Substitutions in a helical minibinder against a DUF4296 protein

The target is a DUF4296 domain-containing protein from Ignavibacteria, and the sequence used may be one domain of it.

Target sequence: MNRFSFKFLFPLLMITSYILSSCSEEEVIPEENFIHIYVDLMIAQDTTRVNPLPLDSLKEIVFTKHNITSELYDKTIAKYNSLPEAWEEFFEKAIAYLEELKTKKD

The site is mostly helical. It has a hydrophobic surface that includes target Y38, M42, W87, F91, I95 and L98, along with charged residues such as D46, E88, E92 and K102. The binder is a 71-residue miniprotein with three helices.

Starting binder: MNERIIRFFGLILKLLRLIRRKRKSKKDDDDDDDEDVEKAAKKAMKIIQKAMRNGNPEEAMKEVKKLLDSL

Predicted structure:
Amino acid sequence: MNRFSFKFLFPLLMITSYILSSCSEEEVIPEENFIHIYVDLMIAQDTTRVNPLPLDSLKEIVFTKHNITSELYDKTIAKYNSLPEAWEEFFEKAIAYLEELKTKKD
Amino acid sequence: MNERIIRFFGLILKLLRLIRRKRKSKKDDDDDDDEDVEKAAKKAMKIIQKAMRNGNPEEAMKEVKKLLDSL
Repeated sequence: MNRFSFKFLFPLLMITSYILSSCSEEEVIPEENFIHIYVDLMIAQDTTRVNPLPLDSLKEIVFTKHNITSELYDKTIAKYNSLPEAWEEFFEKAIAYLEELKTKKD
Repeated sequence: MNERIIRFFGLILKLLRLIRRKRKSKKDDDDDDDEDVEKAAKKAMKIIQKAMRNGNPEEAMKEVKKLLDSL
């Protein structure tokens, strides 16, 4: 009786831990963060149009702010390219985010 | 400032939606344009990747407008 209970409890705990680990199987930037990163990069480029900074410099500033690497950024782009509907959702939400920034200030 | 960025994103979104609509329409009825739609989809992915990696939205907008006009 107790051995059956212990054996059943043990697999249940393992399944719970496994589910939590599965969410990190492929490392990509979460969508919300990815949107904010690209919008920040676009704003930085637009702000410096008169005295342009090299793209690598702008990327370093934005990626450091969001605590990501350019490798992770490029992997995320590749992931979205394999899923065309993902880009549609991305740009829909990016526009909504920019509209929010507009109305919030200023 | 934000309006220029919103216009750029809006063009990309318009292109992606048009491609999705044409793909759906081809499945239902007409298969004559299947090759053209898939070529447009591949071009769109390439444009987006280039814009996001290389940061040239002005060139990307020109390419998107050109592709939209061809559809």

Nothing here is measured: all structures and binding effects come from a prediction model. Each candidate is compared with the parent sequence, meaning the best design so far, and every substitution is in the binder.

1. Swapped into the parent sequence, R4I and L13Y are predicted to impair binding. Binder R4 forms a salt bridge with target D46, whereas isoleucine finds no steady partner. Y13 packs on target E88 and E92 as leucine does, but nearby binder R17 loses its salt bridges to both. The lost charge pairs are a plausible cost.

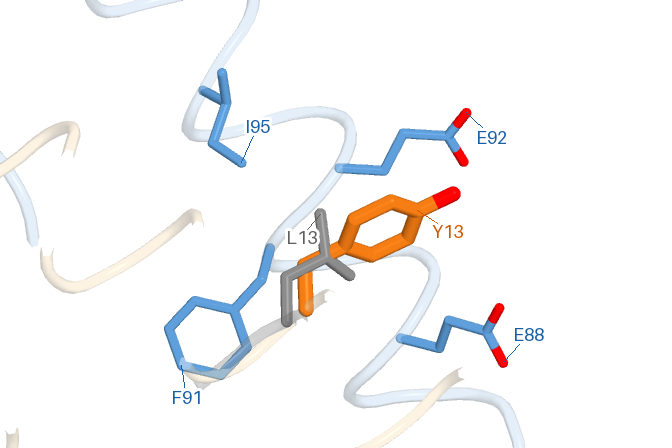
L13Y beside target E88, F91, E92 and I95, with the old side chain gray, the new one orange and target residues blue. Here and below, any dashes link polar atoms that lie close in one sampled model; the text goes by what most predictions agree on, which may be fewer bonds.

2. M45N, A51L and M52I are predicted to weaken binding. Polar N45 gives up methionine's packing on target N81 and W87, and L51, like alanine, only grazes target Y38. I52 keeps target Y38 and W87 and adds F91, but loses F34, F90 and a backbone hydrogen bond to Y73. A shorter, branched side chain may fit this aromatic pocket less well, though its effect is not isolated.

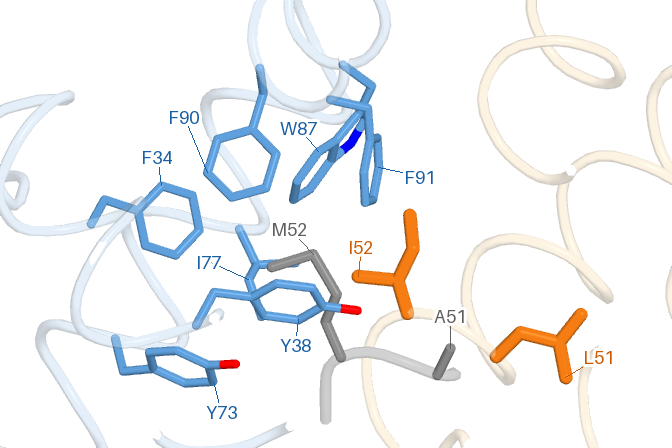
M52I and A51L among target F34, Y38, Y73, W87 and F90.

3. Next are L13Y and Q49N. Predicted verdict: neutral. The shorter N49 keeps the hydrogen bond to target N81 but no longer packs on I77. Y13 stays against target E88 and E92, and binder R17 again loses its salt bridges, while binder R20 gains one with target E85. The comparison hints that R4I is the costlier substitution in candidate 1.

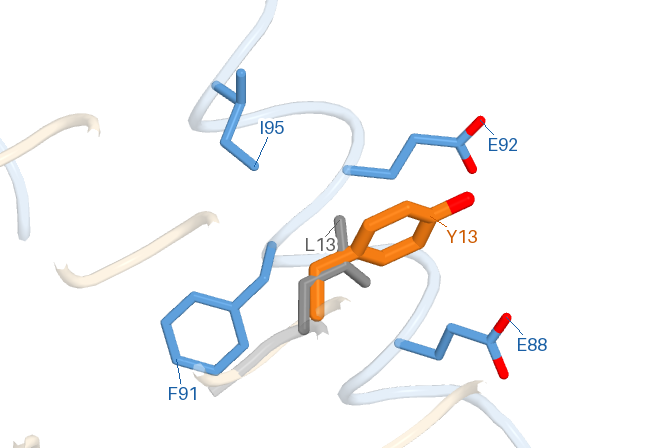
L13Y against target E88, F91, E92 and I95.

4. Introduced together, I6L and G10K do not appreciably alter predicted binding. L6 takes over isoleucine's packing on target L98 and E99. Where glycine hardly reaches target I95, K10 packs on it and forms a salt bridge with E99. The added contacts bring no clear benefit, perhaps because an exposed charge pair competes with water.

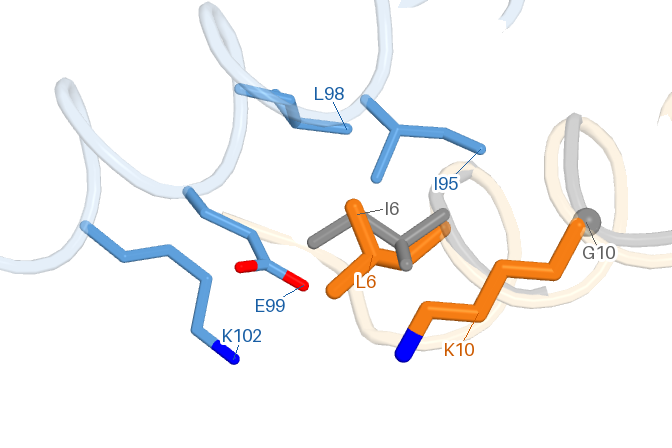
I6L and G10K near target I95, L98, E99 and K102.

5. M45L and G55F leave modelled binding about unchanged. L45 only brushes target N81 and W87, on which methionine packs. In the binder's loop, F55 turns glycine's marginal contact into packing on target Y38, L41, Q45, L55, K59 and Y73. The substitutions may offset each other, but the contacts do not explain why so much new packing yields so little.

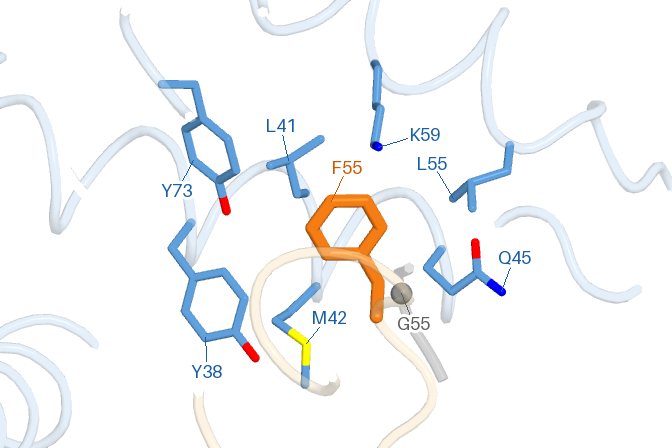
G55F with target Y38, L41, Q45, L55, K59 and Y73.

6. I5F, R20D and I48Y are assessed together. Predicted verdict: a large loss. The model cannot place this binder reliably, so only the old contacts can guide us. Binder I5 packs on target M42, I43 and L98, and binder I48 on target W87 and F91; larger rings could crowd either spot. D20 would also put an acid where arginine pairs with target E88.

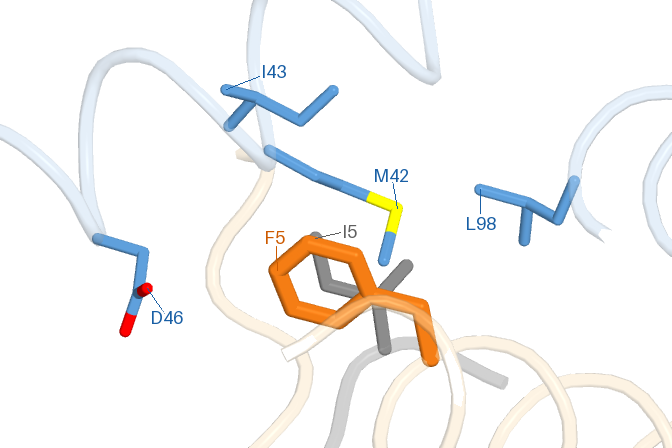
I5F beside target M42, I43, D46 and L98.

7. Placed in the parent sequence, N2E, L16F and G55Q are expected to impair binding. E2 replaces faint contacts with a salt bridge to target K105, F16 packs on target W87 as leucine does, and Q55 only skims target Q45. Binder R17 stops packing on target E92. These modest changes do not account well for the loss.

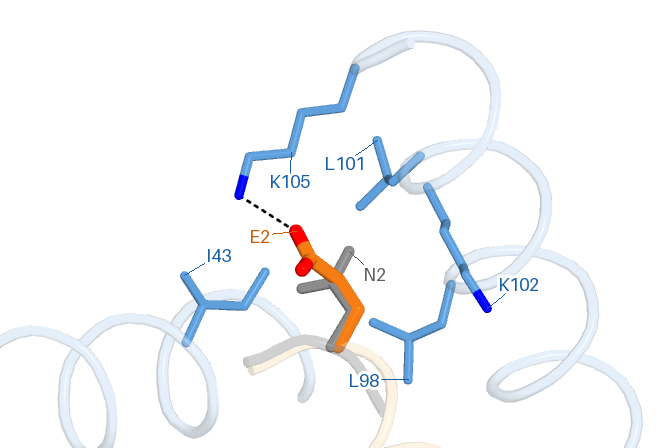
N2E near target I43, L98, L101, K102 and K105.

8. E3Q, I5M and A51I leave predicted binding much as it is. Uncharged Q3 forfeits the salt bridge with target K102. Flexible M5 preserves packing on target M42, I43 and L98, and I51 packs on target Y38, which alanine scarcely reaches. Binder F8 loses contact with target M42, while binder N54 and N56 gain backbone hydrogen bonds to target Q45. Gains and losses may balance.

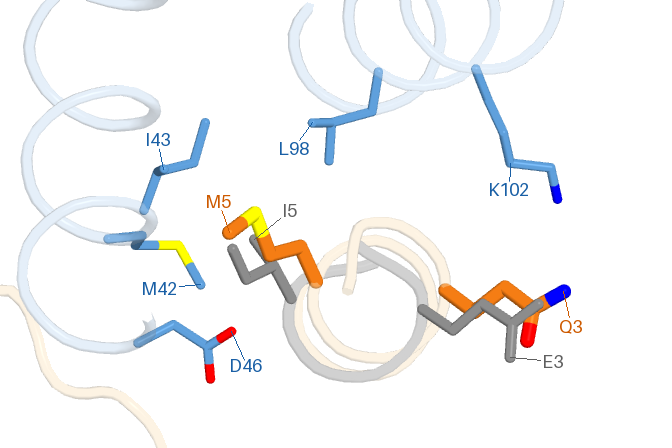
I5M and E3Q with target M42, I43, D46, L98 and K102.

9. This candidate combines M1V, R4N and P57L. Predicted verdict: loss. V1 and L57 retain their predecessors' packing on target D46 and M42, respectively. N4 makes no lasting contact, so the salt bridge to target D46 disappears. Two different replacements of binder R4 now accompany losses, suggesting that arginine is useful here despite the like charge of nearby target R49.

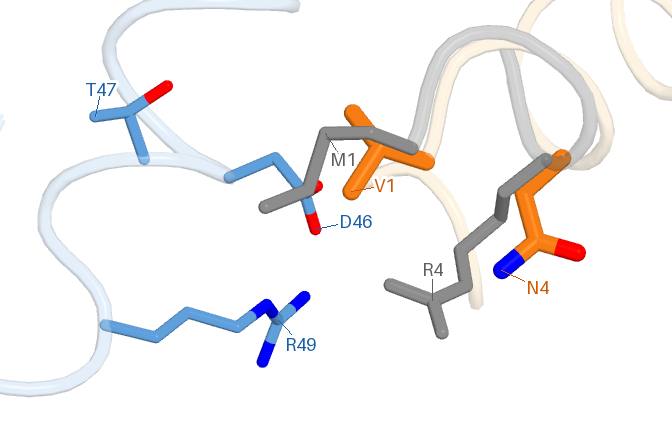
M1V and R4N beside target D46, T47 and R49.

10. Swapped into the parent sequence, F8A, L13K and A51E sharply impair predicted binding. A8 cannot reach target M42 as phenylalanine does, K13 keeps target E92 but loses E88, and E51 gives up even alanine's light touch on target Y38. The binder shifts, and its R17 separates from target E92. Removing a ring and adding charges beside a hydrophobic surface could both contribute.

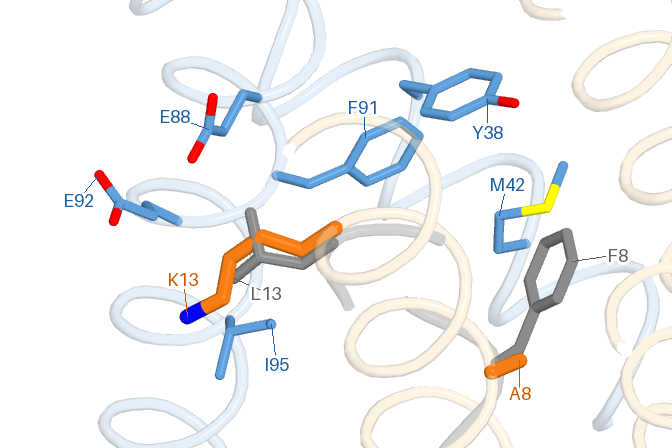
L13K and F8A with target Y38, M42, E88, F91 and E92.

11. N2V and R20K leave computed binding essentially unchanged. V2 packs on target L98 and K102, which asparagine only brushes, while binder E3 loses its salt bridge to target K102. K20 packs less than arginine but keeps the salt bridge with target E88, so a positive charge may be the main requirement there.

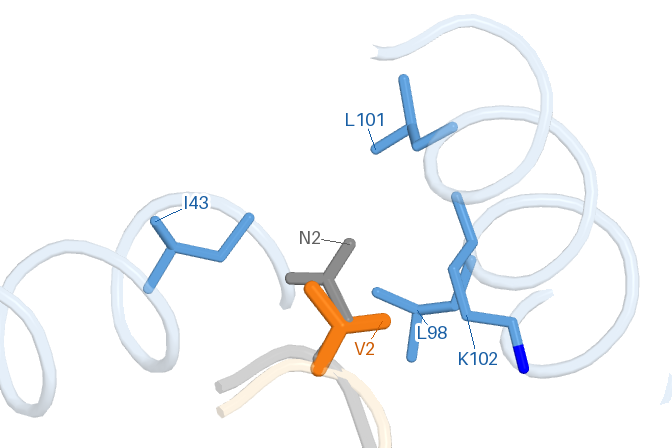
N2V among target I43, L98, L101 and K102.

12. Next come Q49M and R53K. Predicted verdict: neutral. M49 keeps the packing on target I77 but cannot supply glutamine's hydrogen bond to N81. K53 retains the backbone hydrogen bond to target K59 and rests against D74 without arginine's salt bridge. Neither lost polar contact appears essential.

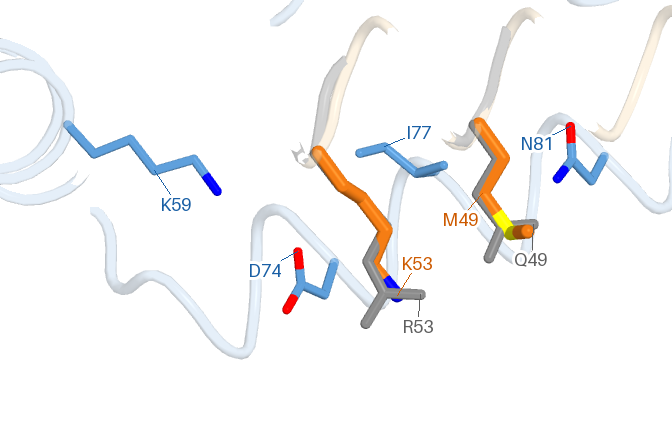
R53K and Q49M near target K59, D74, I77 and N81.

13. Introduced together, M1S and M45L are predicted to boost binding. Serine's hydroxyl suits an acidic partner, and S1 hydrogen-bonds to target D46 where methionine only packs. L45 stays on target N81 but loses W87. Since M45L also appears in the neutral candidate 5, the new hydrogen bond is a plausible source of the gain, though it is not tested alone. Both substitutions enter the parent sequence.

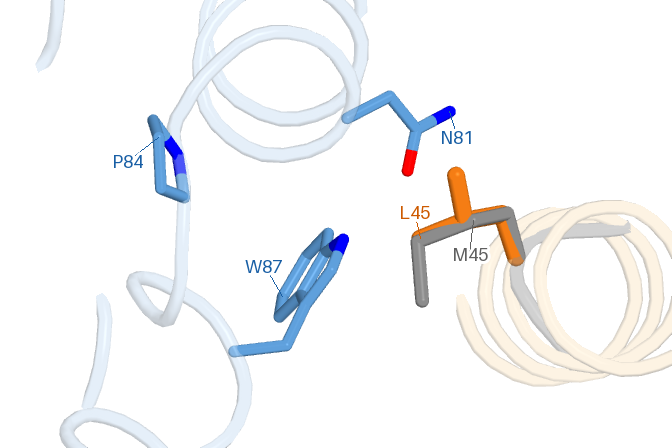
M45L beside target N81, P84 and W87.

14. S1P, R17L and L45E greatly weaken modelled binding. P1 loses the hydrogen bond to target D46, L17 cannot form arginine's salt bridges with target E88 and E92, and E45 barely reaches target N81. The disturbance extends along the second helix: binder I48 leaves target W87, and binder M52 loses target F34 and Y73. A charge at position 45 may unsettle this aromatic region.

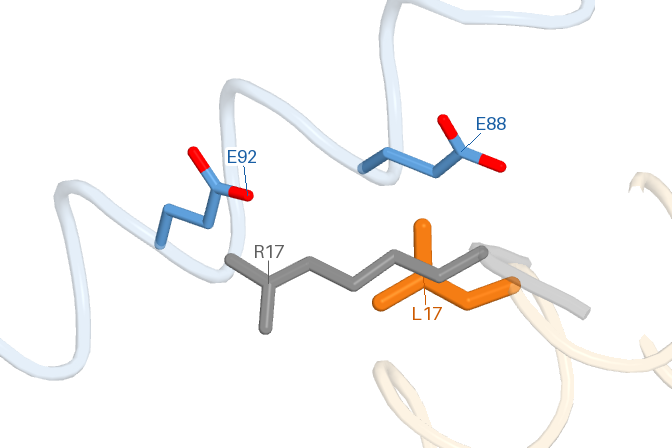
R17L facing target E88 and E92.

15. R20Y and A51Y are assessed as a pair. Predicted verdict: a large loss. Y20 packs on target P84 and E88 and hydrogen-bonds to the P84 backbone, but the salt bridge to E88 is gone. Y51 finds no steady contact, even with target Y38. Binder L45, I48 and M52 lose target N81, W87 and F34, respectively, suggesting that the added bulk disturbs the second helix's fit.

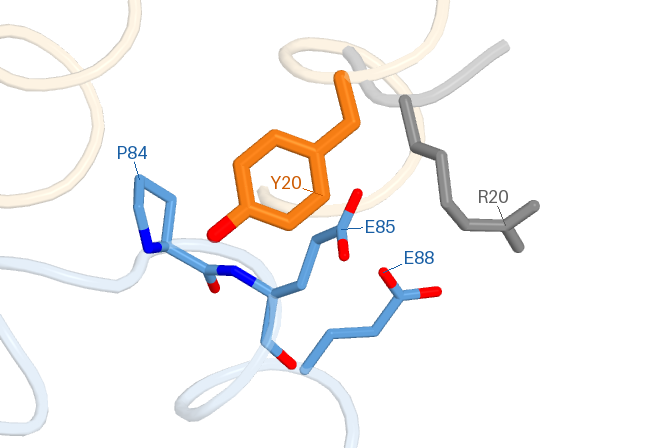
R20Y near target P84, E85 and E88.

16. Placed in the parent sequence, F9Q, Q49N and E59K severely impair predicted binding. No reliable bound arrangement emerges. In the parent, binder F9 sits among target Y38, M42, F91, A94, I95 and L98, a poor environment for a polar amide. Q49N is tolerated in candidate 3, and binder E59 has no steady target contact, so F9Q is the likeliest cause.

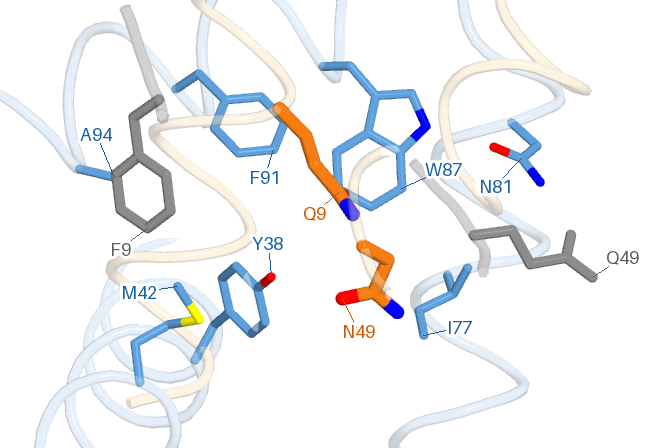
F9Q and Q49N laid onto the parent's pose, with target Y38, M42, I77, N81 and F91.

17. L13Y, Q49N and A51V are predicted to strengthen binding. Y13 keeps target E88 and E92 and extends to I95. N49 holds its hydrogen bond to target N81 while releasing I77, and V51, like alanine, only grazes target Y38. Binder R17 loses contacts with target E88 and E92. L13Y and Q49N are neutral in candidate 3, so valine or the S1 and L45 background may make the difference; the contacts do not settle which. All three are carried forward.

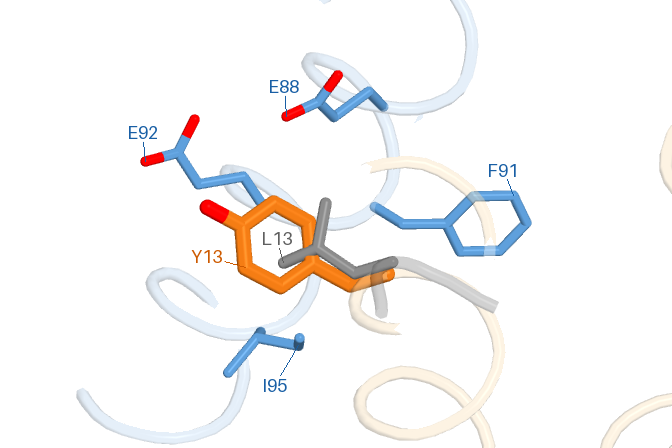
L13Y with target E88, F91, E92 and I95.

18. This candidate pairs L16K with N49S. Predicted verdict: a large loss. S49 preserves the hydrogen bond to target N81, but K16 keeps only target E88 and loses leucine's packing on W87. Farther along the first helix, binder I5 leaves target I43, and binder F8 and F9 leave target M42. Position 16 appears to need hydrophobic packing more than a charge near the acid.

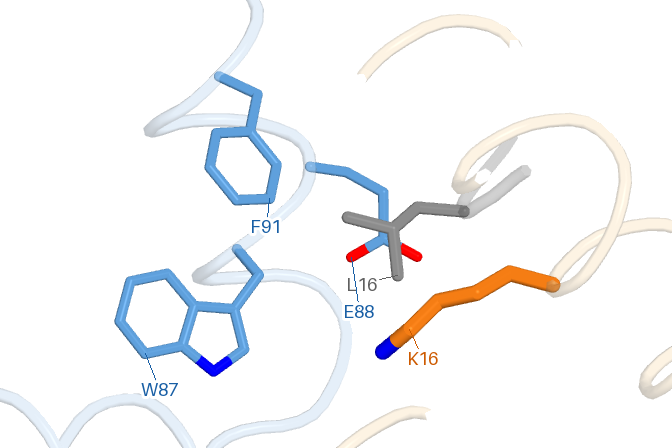
L16K beside target W87, E88 and F91.

19. Swapped into the parent sequence, F8V and F9M are predicted to impair binding greatly. V8 falls short of target M42. M9 still reaches target Y38, F91, A94, I95 and L98 but loses V39 and M42, and binder I5 slips off target I43. Hydrophobic character alone seems insufficient; the bulk and flat shape of one or both rings probably matter.

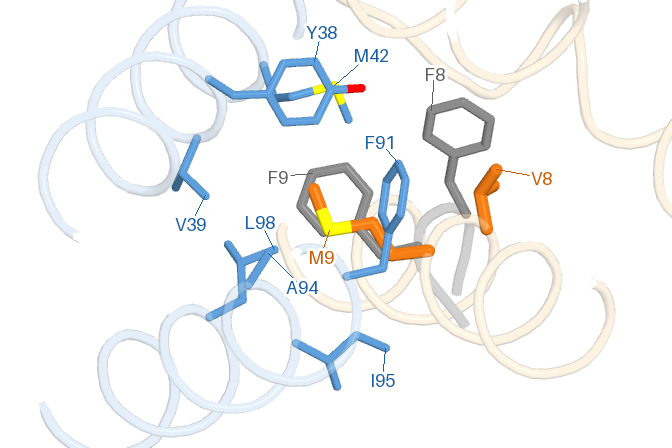
F9M and F8V among target Y38, V39, M42, F91, I95 and L98.

The best design is candidate 17, which carries M1S, L13Y, M45L, Q49N and A51V. It is predicted to bind far better than the starting binder, and its interface is modelled with confidence.

Final binder: SNERIIRFFGLIYKLLRLIRRKRKSKKDDDDDDDEDVEKAAKKALKIINKVMRNGNPEEAMKEVKKLLDSL

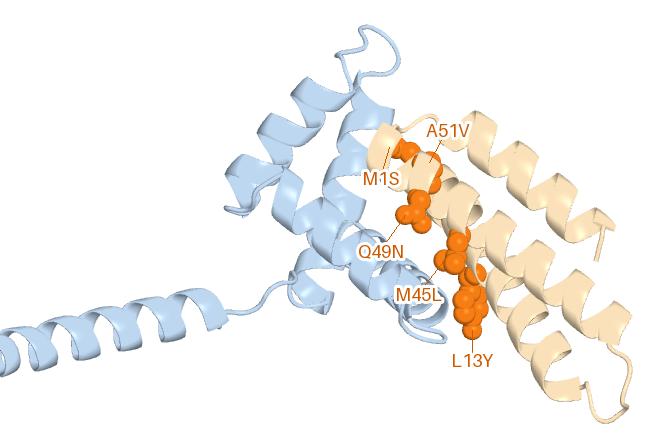
The final complex, with the target pale blue, the binder pale orange and side chains that differ from the start as orange spheres.

The predictions favor a hydrophobic core supplied by the binder's first two helices, although grouped substitutions make each assignment an inference. Binder F9 is central, lying between target Y38, M42, F91 and I95, with F8 and an aliphatic residue at position 5 also covering target M42. Binder L16, I48 and M52 cover target W87, with M52 reaching F34 and F90. Position 45 favors leucine or methionine, position 13 accommodates tyrosine, and position 51 does best with a compact valine.

Around that core, the predictions favor serine at binder position 1 and arginine at 4 for target D46, and a positive charge at 20 for target E88. Binder R17's salt bridges appear dispensable, and added contacts at positions 2, 10 and 55 bring no clear gain. The changes to avoid are shrinking the phenylalanines at binder positions 8 and 9, placing polar or charged side chains at 9, 16, 45 or 51, adding large rings at 5, 48 or 51, and removing the positive charges at 4 and 20.